User: Which surface of this GIY-YIG domain-containing protein from Flavobacteriaceae does the 71-residue minibinder cover?

Target: MITTIDKEITKQLDLIKAFTNELHFEQICQFDLNENLENIPWNILMHPGLYLIEVRNKQNFTFFEEWVNDFKFRWENENYFKKFTPNFKLKRIKAHNKLEEWIPLYIGKSKNIKSRLHGHIYKELNKTTFAMKLLARENMKQETFRISVINLELTNYDAIIPVIENQLRNRINPLIGKQ

Starting binder: EDTDEIIEEITDTLEHIIDLLEQLRKVSSHGSSDSESSEEIRSLIKEIEIGIELLSELIKELEENIEEDEN

Predicted complex (target, then binder):
């Protein structure tokens, strides 16, 4: 009995992973921290699902290693890097061999994507959350960011969405985060 | 920040700690005694400690938020 149930659950998990291979983030907006924050359409972000935050490669860099060393140096500045600041993950850095126009920084999930994205942008540095807190980082004010989402309304959200998030993270290799 | 959001952050932090424990289990099960494996184990333990501290702070925030909502 329990062995049969285990096999059926395994089959469904494999189907979720296969489905996730075909999932793609849909771009919602681009914004600069020093302007265009009003471009963020908060009213259409009040849905469950997954989100991706990317940063634009400025045209001064040709190679990923050059870009990431510069960005990482500025991210790790002691004025802005606190105990709960999301940090770079070496395995995610090593997974990139080409410098694209948009570099993935952070993937997350939420029953309310607006709430999480708002925290990543507006939370103060001293707040006890793992959020990027981008607006508080004076040395990032000239950077351009892109928000993309996957809208998923699931009855079994708590069981399914972590599997999807993990698969997306392993495919996209966002540079910053808990995992 | 409402109670549901704090609970979600707690859940995310627990997921992170669980993933770190699985990584630790994998590194320990290979039986390697070289300095690289020992450094990875120490690094994973440090990350788990930071995750536990974050969890503790989120629980405090949850308690404060519930008290405010009740009053």
């Amino acid at each position: 009995m329990i062995t049969t149930i285990d096999k059926e659950i395994t089959k469904q998990l494999d189907l979720i992973k296969a489905f996730t291979n075909e999932l793609h983030f849909e771009q919602i907006c681009q914004f600069d921290l020093n302007e265009n924050l009003e471009n963020i359409p908060w009213n259409i972000l009040m849905h469950p699902g997954l989100y991706l935050i990317e940063v634009r490669n400025k045209q001064n860099f040709t190679f990923f290693e050059e870009w990431v060393n510069d960005f990482k140096f500025r991210w790790e500045n002691e004025n802005y890097f606190k105990k709960f600041t999301p940090n770079f993950k070496l395995k995610r850095i090593k997974a990139h061999n080409k410098l694209e126009e948009w570099i993935p920084l952070y993937i997350g999930k939420s029953k309310n994507i607006k709430s999480r994205l708002h925290g990543h942008i507006y939370k103060e540095l001293n707040k006890t959350t793992f959020a990027m807190k981008l607006l508080a980082r004076e040395n990032m004010k000239q950077e351009t960011f892109r928000i993309s989402v996957i809208n998923l309304e699931l009855t079994n959200y708590d069981a399914i969405i972590p599997v999807i998030e993990n698969q997306l993270r392993n495919r996209i290799n966002p540079l910053i985060g808990k995992q | 920040e409402d109670t549901d959001e704090i609970i979600e952050e707690i859940t995310d932090t627990l997921e992170h700690i669980i993933d770190l424990l699985e990584q630790l289990r994998k590194v320990s099960s290979h039986g390697s005694s070289d300095s690289e494996s020992s450094e990875e184990i120490r690094s994973l333990i440090k990350e788990i400690e930071i995750g536990i501290e974050l969890l503790s702070e989120l629980i405090k925030e949850l308690e404060e938020n519930i008290e405010e909502d009740e009053n």

Reply: Its first helix crosses a basic stretch including target K109, R116 and K178. Its second covers target F84 and F130, bordered by K83, K89 and T128. Below, residues numbered 83 and up are the target's, and lower ones the binder's. All structures and outcomes are computed from modelled interfaces, not measured.

User: The starting binder is our template. E5 hydrogen-bonds to S115, E9 rests on T129, and L54 lies against F84 and F130. Would E5→A/E9→S/L54→N make it better?

Reply: Probably not; it looks far worse, with no reliable binding pose. A polar amide may suit that aromatic patch poorly, though any of these mutations could be responsible.

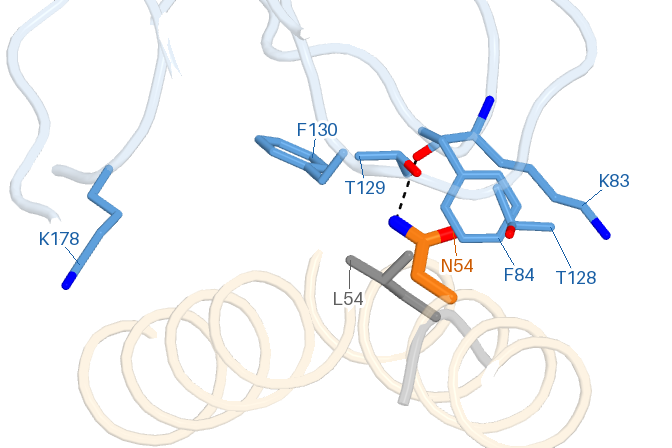
L54→N near target F84 and F130, with the old side chain gray, the new one orange and target residues blue. Throughout, dashed lines are the polar contacts of just the one model drawn; only those that persist from model to model count as bonds in the text.

User: E9 touches T129, E53 forms a salt bridge with K83, and E61 grazes T128. Predict how E9→Y/E53→R/E61→L shifts affinity.

Reply: Downward; affinity likely drops. Y9 lies against R116 and T129, and L61 still only grazes T128, but R53 has no lasting contact. Placing a positive charge by K83 may be the cost.

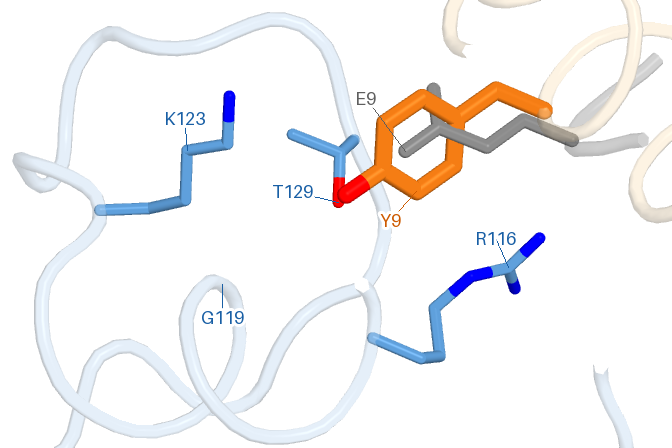
E9→Y near target R116 and T129.

User: D12 pairs with K109 and R116. E15 pairs with K109 and touches P162, close to the like-charged E165. Tell me whether D12→Y/E15→M gains or loses affinity.

Reply: It is predicted to lose a great deal, and no dependable pose emerges. Removing both acids probably leaves this basic patch without enough counter-charge.

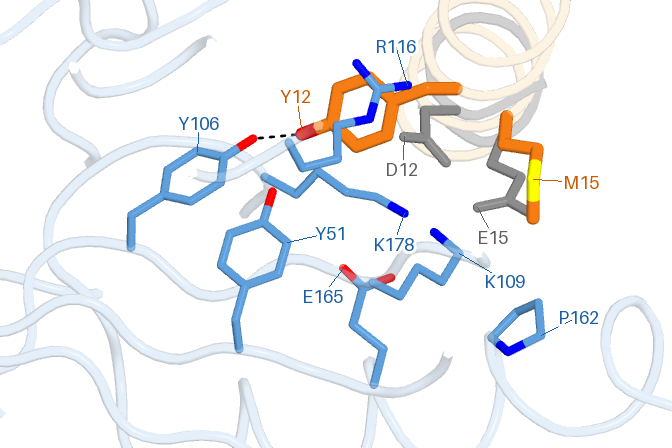
D12→Y/E15→M near target K109, R116, P162 and E165.

User: E8 hydrogen-bonds to S110 and the K111 backbone and pairs with R116, while I50 sits on F84. Would E8→R/I50→E help?

Reply: Probably not; it looks much worse, and its placement is uncertain. Arginine could repel R116, and glutamate could be costly to bury against F84.

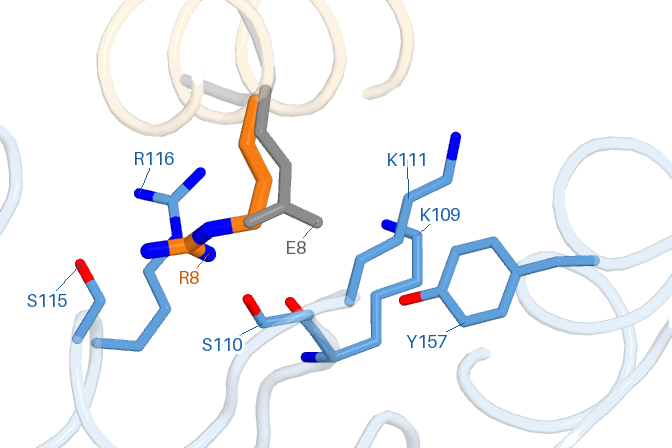
E8→R, overlaid on the earlier design's pose, near target S110, K111 and R116.

User: Again E8 engages S110, K111 and R116, and E57 lies on F84 and T128. Which way should E8→K/E57→Q move affinity?

Reply: Downward, likely by a lot, with no trustworthy pose. E57→Q is the milder change, so charge reversal beside R116 is the stronger suspect.

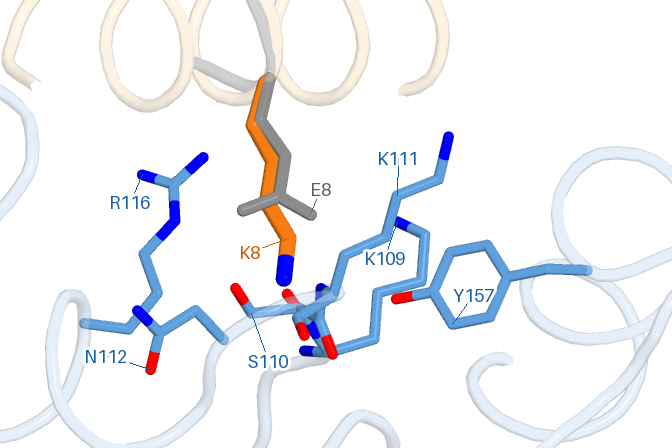
E8→K, overlaid on the earlier design's pose, near target S110, K111 and R116.

User: D12 bridges K109 and R116, while L58 and E61 only brush T128. Does D12→N/L58→M/E61→R gain or lose affinity?

Reply: Neither; predicted affinity is about the same. N12 hydrogen-bonds to K109, M58 brushes F130, and R61 hydrogen-bonds to T128 and touches T129. These may offset the lost salt bridges of D12 and of E1 with K123. The template stays.

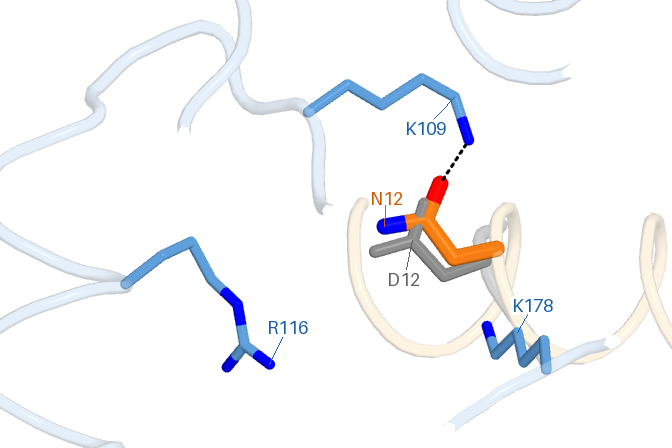
D12→N near target K109, R116 and K178.

User: E5 hydrogen-bonds to S115, and L24 has no regular partner. Would E5→D/L24→I improve the binder?

Reply: Probably not; it looks unchanged. The shorter D5 still reaches S115, and I24 stays off the target, so the interface chemistry hardly differs.

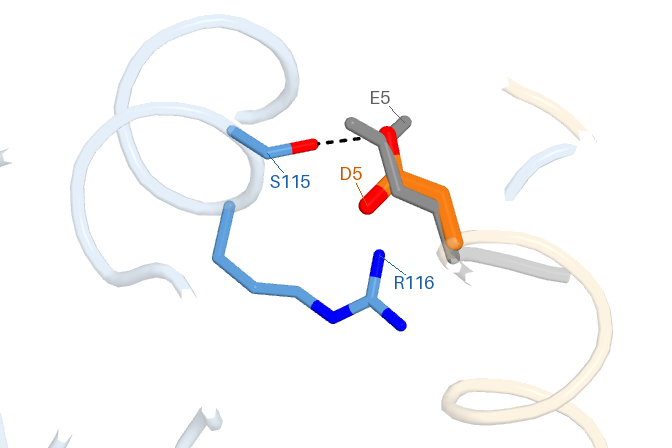
E5→D near target S115 and R116.

User: G51 makes no lasting contact, and L54 rests on F84 and F130. Predict the direction for G51→H/L54→A.

Reply: Upward; affinity likely rises, and this becomes the template. H51 settles against F130, while A54 still touches both phenylalanines. I50 also reaches F130, and hydrogen bonds form from E9 to T129 and from E47 to N87. The smaller alanine may make room for the histidine ring, though neither mutation is tested alone.

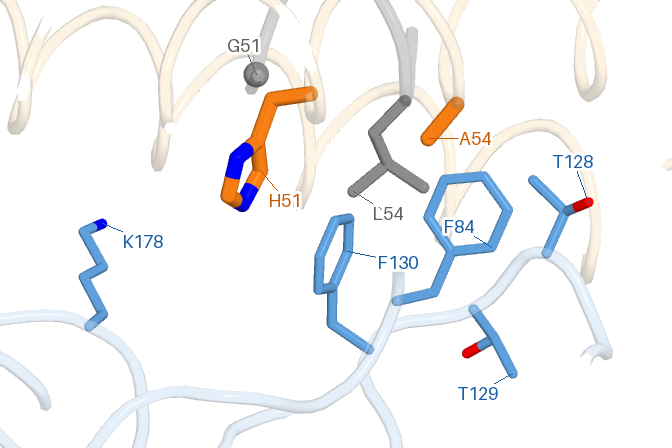
G51→H/L54→A near target F84 and F130.

User: E47 bonds to N87 and pairs with K89, H51 lies on F130, and E61 skims K127. Does E47→Q/H51→W/E61→W gain or lose affinity?

Reply: The prediction is a large loss. W51 spreads over F84, T129 and F130, and W61 meets K127, but Q47 keeps only the N87 bond, and I50 leaves F130. The missing K89 salt bridge, or crowding by tryptophan, may outweigh the added surface.

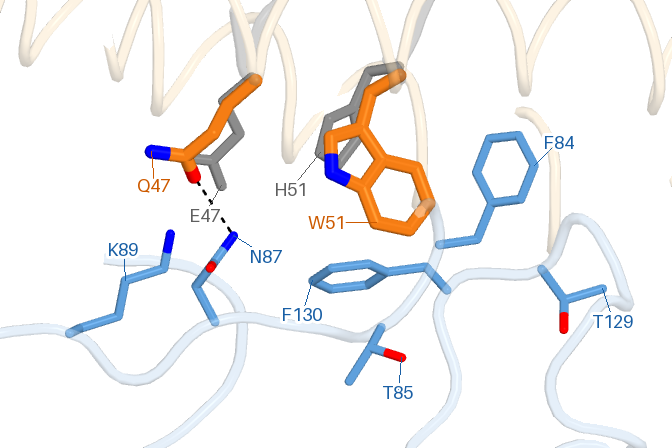
E47→Q/H51→W near target F84, N87, K89 and F130.

User: E8 hydrogen-bonds to S110 and the K111 backbone, and E61 skims K127. Would E8→F/E61→D be an improvement?

Reply: Probably not; it looks worse. F8 leans on R116, D61 has no steady partner, and D12 loses its bridge to K109. A phenyl ring cannot replace the glutamate's hydrogen bonds, which may explain the drop.

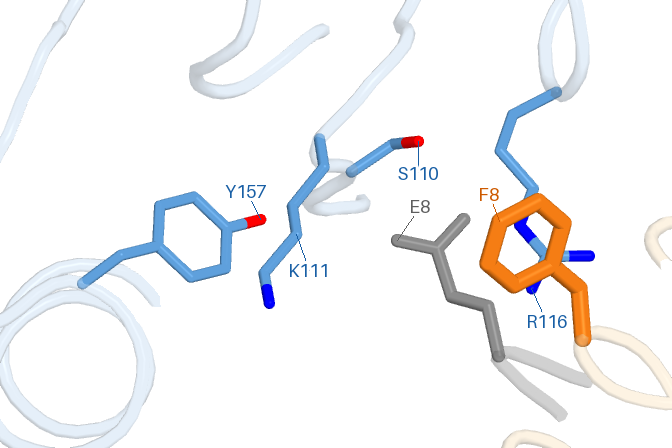
E8→F near target S110, K111 and R116.

User: In the template, E15 pairs with K109 and K178, E47 with K89, and E53 with K83. Where should E15→D/E47→R/E53→K send affinity?

Reply: Likely far downward, with no convincing pose. Positive side chains replace acids that faced lysines, so repulsion is plausible. The effect of shortening E15 cannot be separated out.

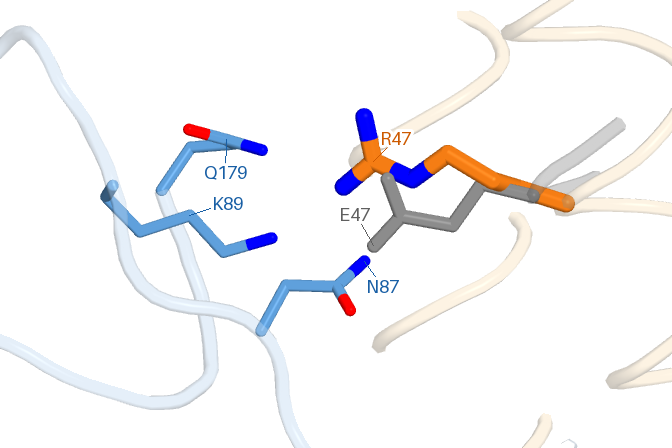
E47→R near target N87 and K89.

User: H16 lightly touches K89, G177 and K178, while E47 engages N87 and K89. Tell me whether H16→L/E47→I gains or loses.

Reply: It is expected to lose much affinity. L16 rests on K178, but I47 loses touch with the target, E15 parts from K178, and A54 leaves F130. Every variant lacking the acid at 47 has fared badly, suggesting that its pairing with K89 matters.

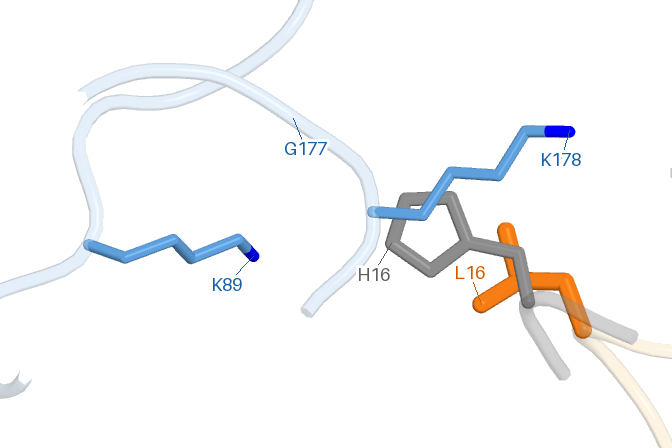
H16→L near target K89, G177 and K178.

User: E9 pairs with R116 and hydrogen-bonds to T129, and L58 grazes T128. Would E9→L/L58→F make a better binder?

Reply: Probably not; it looks about equal. L9 lies against R116, and F58 covers T128 and T129. The new nonpolar contact may just balance the lost polar bonds.

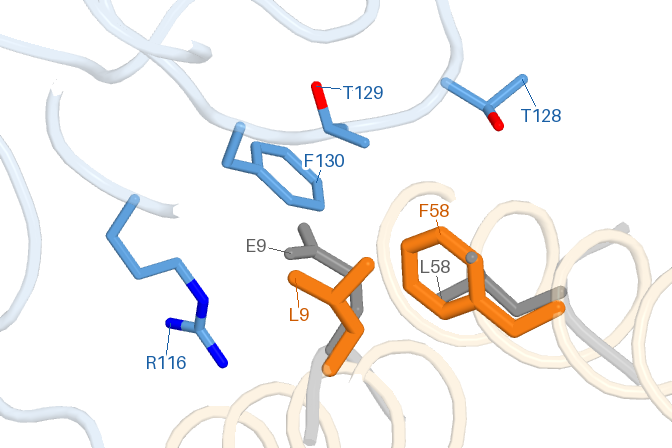
E9→L/L58→F near target R116, T128 and T129.

User: H16 lies loosely by K89, G177 and K178, and E57 touches T128. Predict the shift for H16→D/E57→L.

Reply: Upward; affinity likely rises, giving a new template. D16 forms a salt bridge with K178, and L57 contacts F84 as well as T128. An acid facing lysine and a leucine facing an aromatic ring could both contribute, even though the E9–T129 and E47–N87 hydrogen bonds disappear.

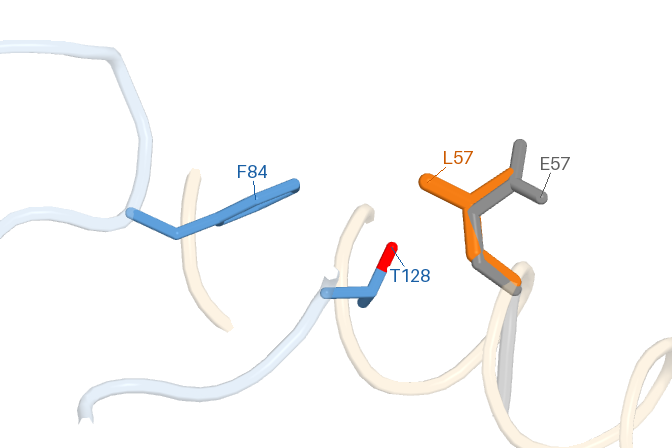
E57→L near target F84 and T128.

User: E9 rests on T129, Q23 grazes Q179, and I50 contacts K83, F84 and F130. Does E9→Y/Q23→E/I50→N gain or lose affinity?

Reply: It is predicted to gain, and becomes the template. Y9 spans R116 and T129, E23 and D19 both lie against Q179, and N50 hydrogen-bonds to the K83 backbone. That bond may compensate for the lost aromatic contacts. Y9 also appeared in an earlier, poorer variant, so its own contribution is unclear.

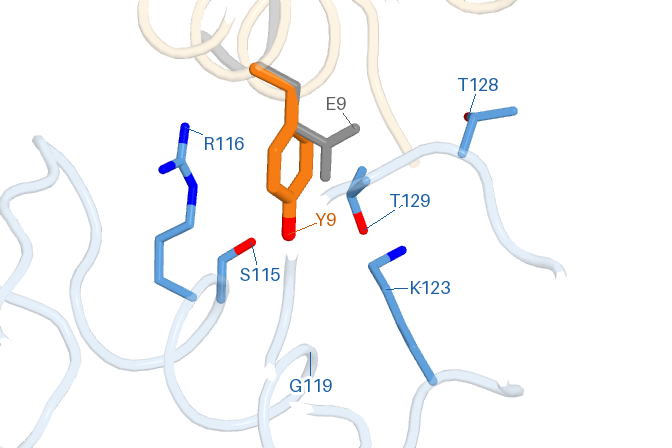
E9→Y near target R116 and T129.

User: Y9 lies on R116 and T129, D19 touches Q179, and L55 has no stable contact. Would Y9→E/D19→S/L55→V improve things?

Reply: Probably not; it looks much the same. E9 keeps both neighbours and forms a salt bridge with R116, S19 only skims Q179, V55 stays clear, and N50 loses its backbone bond. Position 9 seems to accept either a ring or an acid.

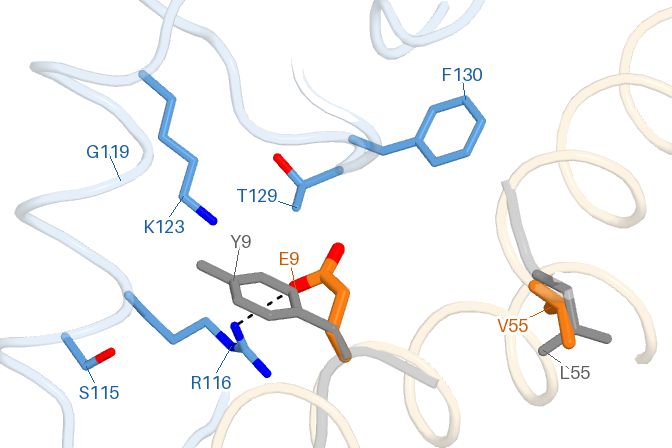
Y9→E/L55→V near target R116, T129 and F130.

User: E5 hydrogen-bonds to S115, and H30 makes no consistent contact. Predict the direction for E5→D/H30→N.

Reply: Neither direction; affinity is likely unchanged. D5 keeps the S115 bond and N30 remains off the interface. Either acid appears to serve at position 5.

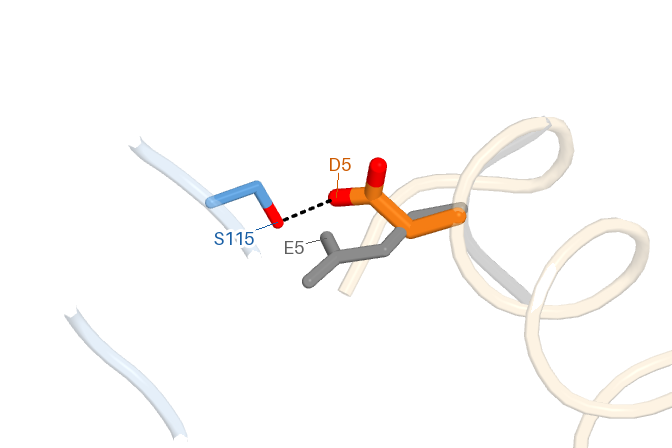
E5→D near target S115.

User: Which design is best overall?

Reply: The current template, carrying E9→Y/H16→D/Q23→E/I50→N/G51→H/L54→A/E57→L. It is predicted to bind far better than the start, with a confidently modelled interface.

Final binder: EDTDEIIEYITDTLEDIIDLLEELRKVSSHGSSDSESSEEIRSLIKEIENHIEALSLLIKELEENIEEDEN

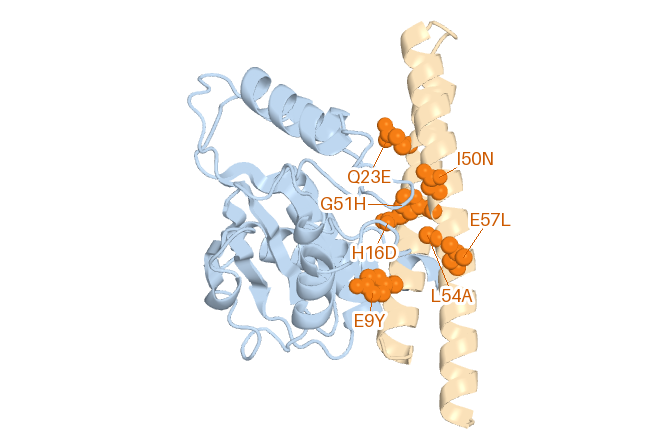
The whole final complex, with the target pale blue, the binder pale orange and side chains that differ from the start as orange spheres.

User: What does this target want from a binder?

Reply: The predictions favor acids facing its basic residues: E8 at S110, K111 and R116, D12 and E15 around K109, D16 by K178, E47 at K89, and E53 at K83. Position 5 takes either acid, position 9 accepts tyrosine or glutamate, and E23 contacts Q179.

Over F84 and F130, they favor a modest ring at 51, a small side chain at 54 and leucine at 57, with asparagine at 50 reaching the K83 backbone.

They disfavor positive charges at 8, 47 or 53, losing the acid at 8 or 47, and replacing both 12 and 15 with hydrophobic residues, although asparagine at 12 is tolerated in one variant. Tryptophan at 51 and asparagine at 54 are also suspect. Every trial combines mutations, so these single-position preferences remain inferences.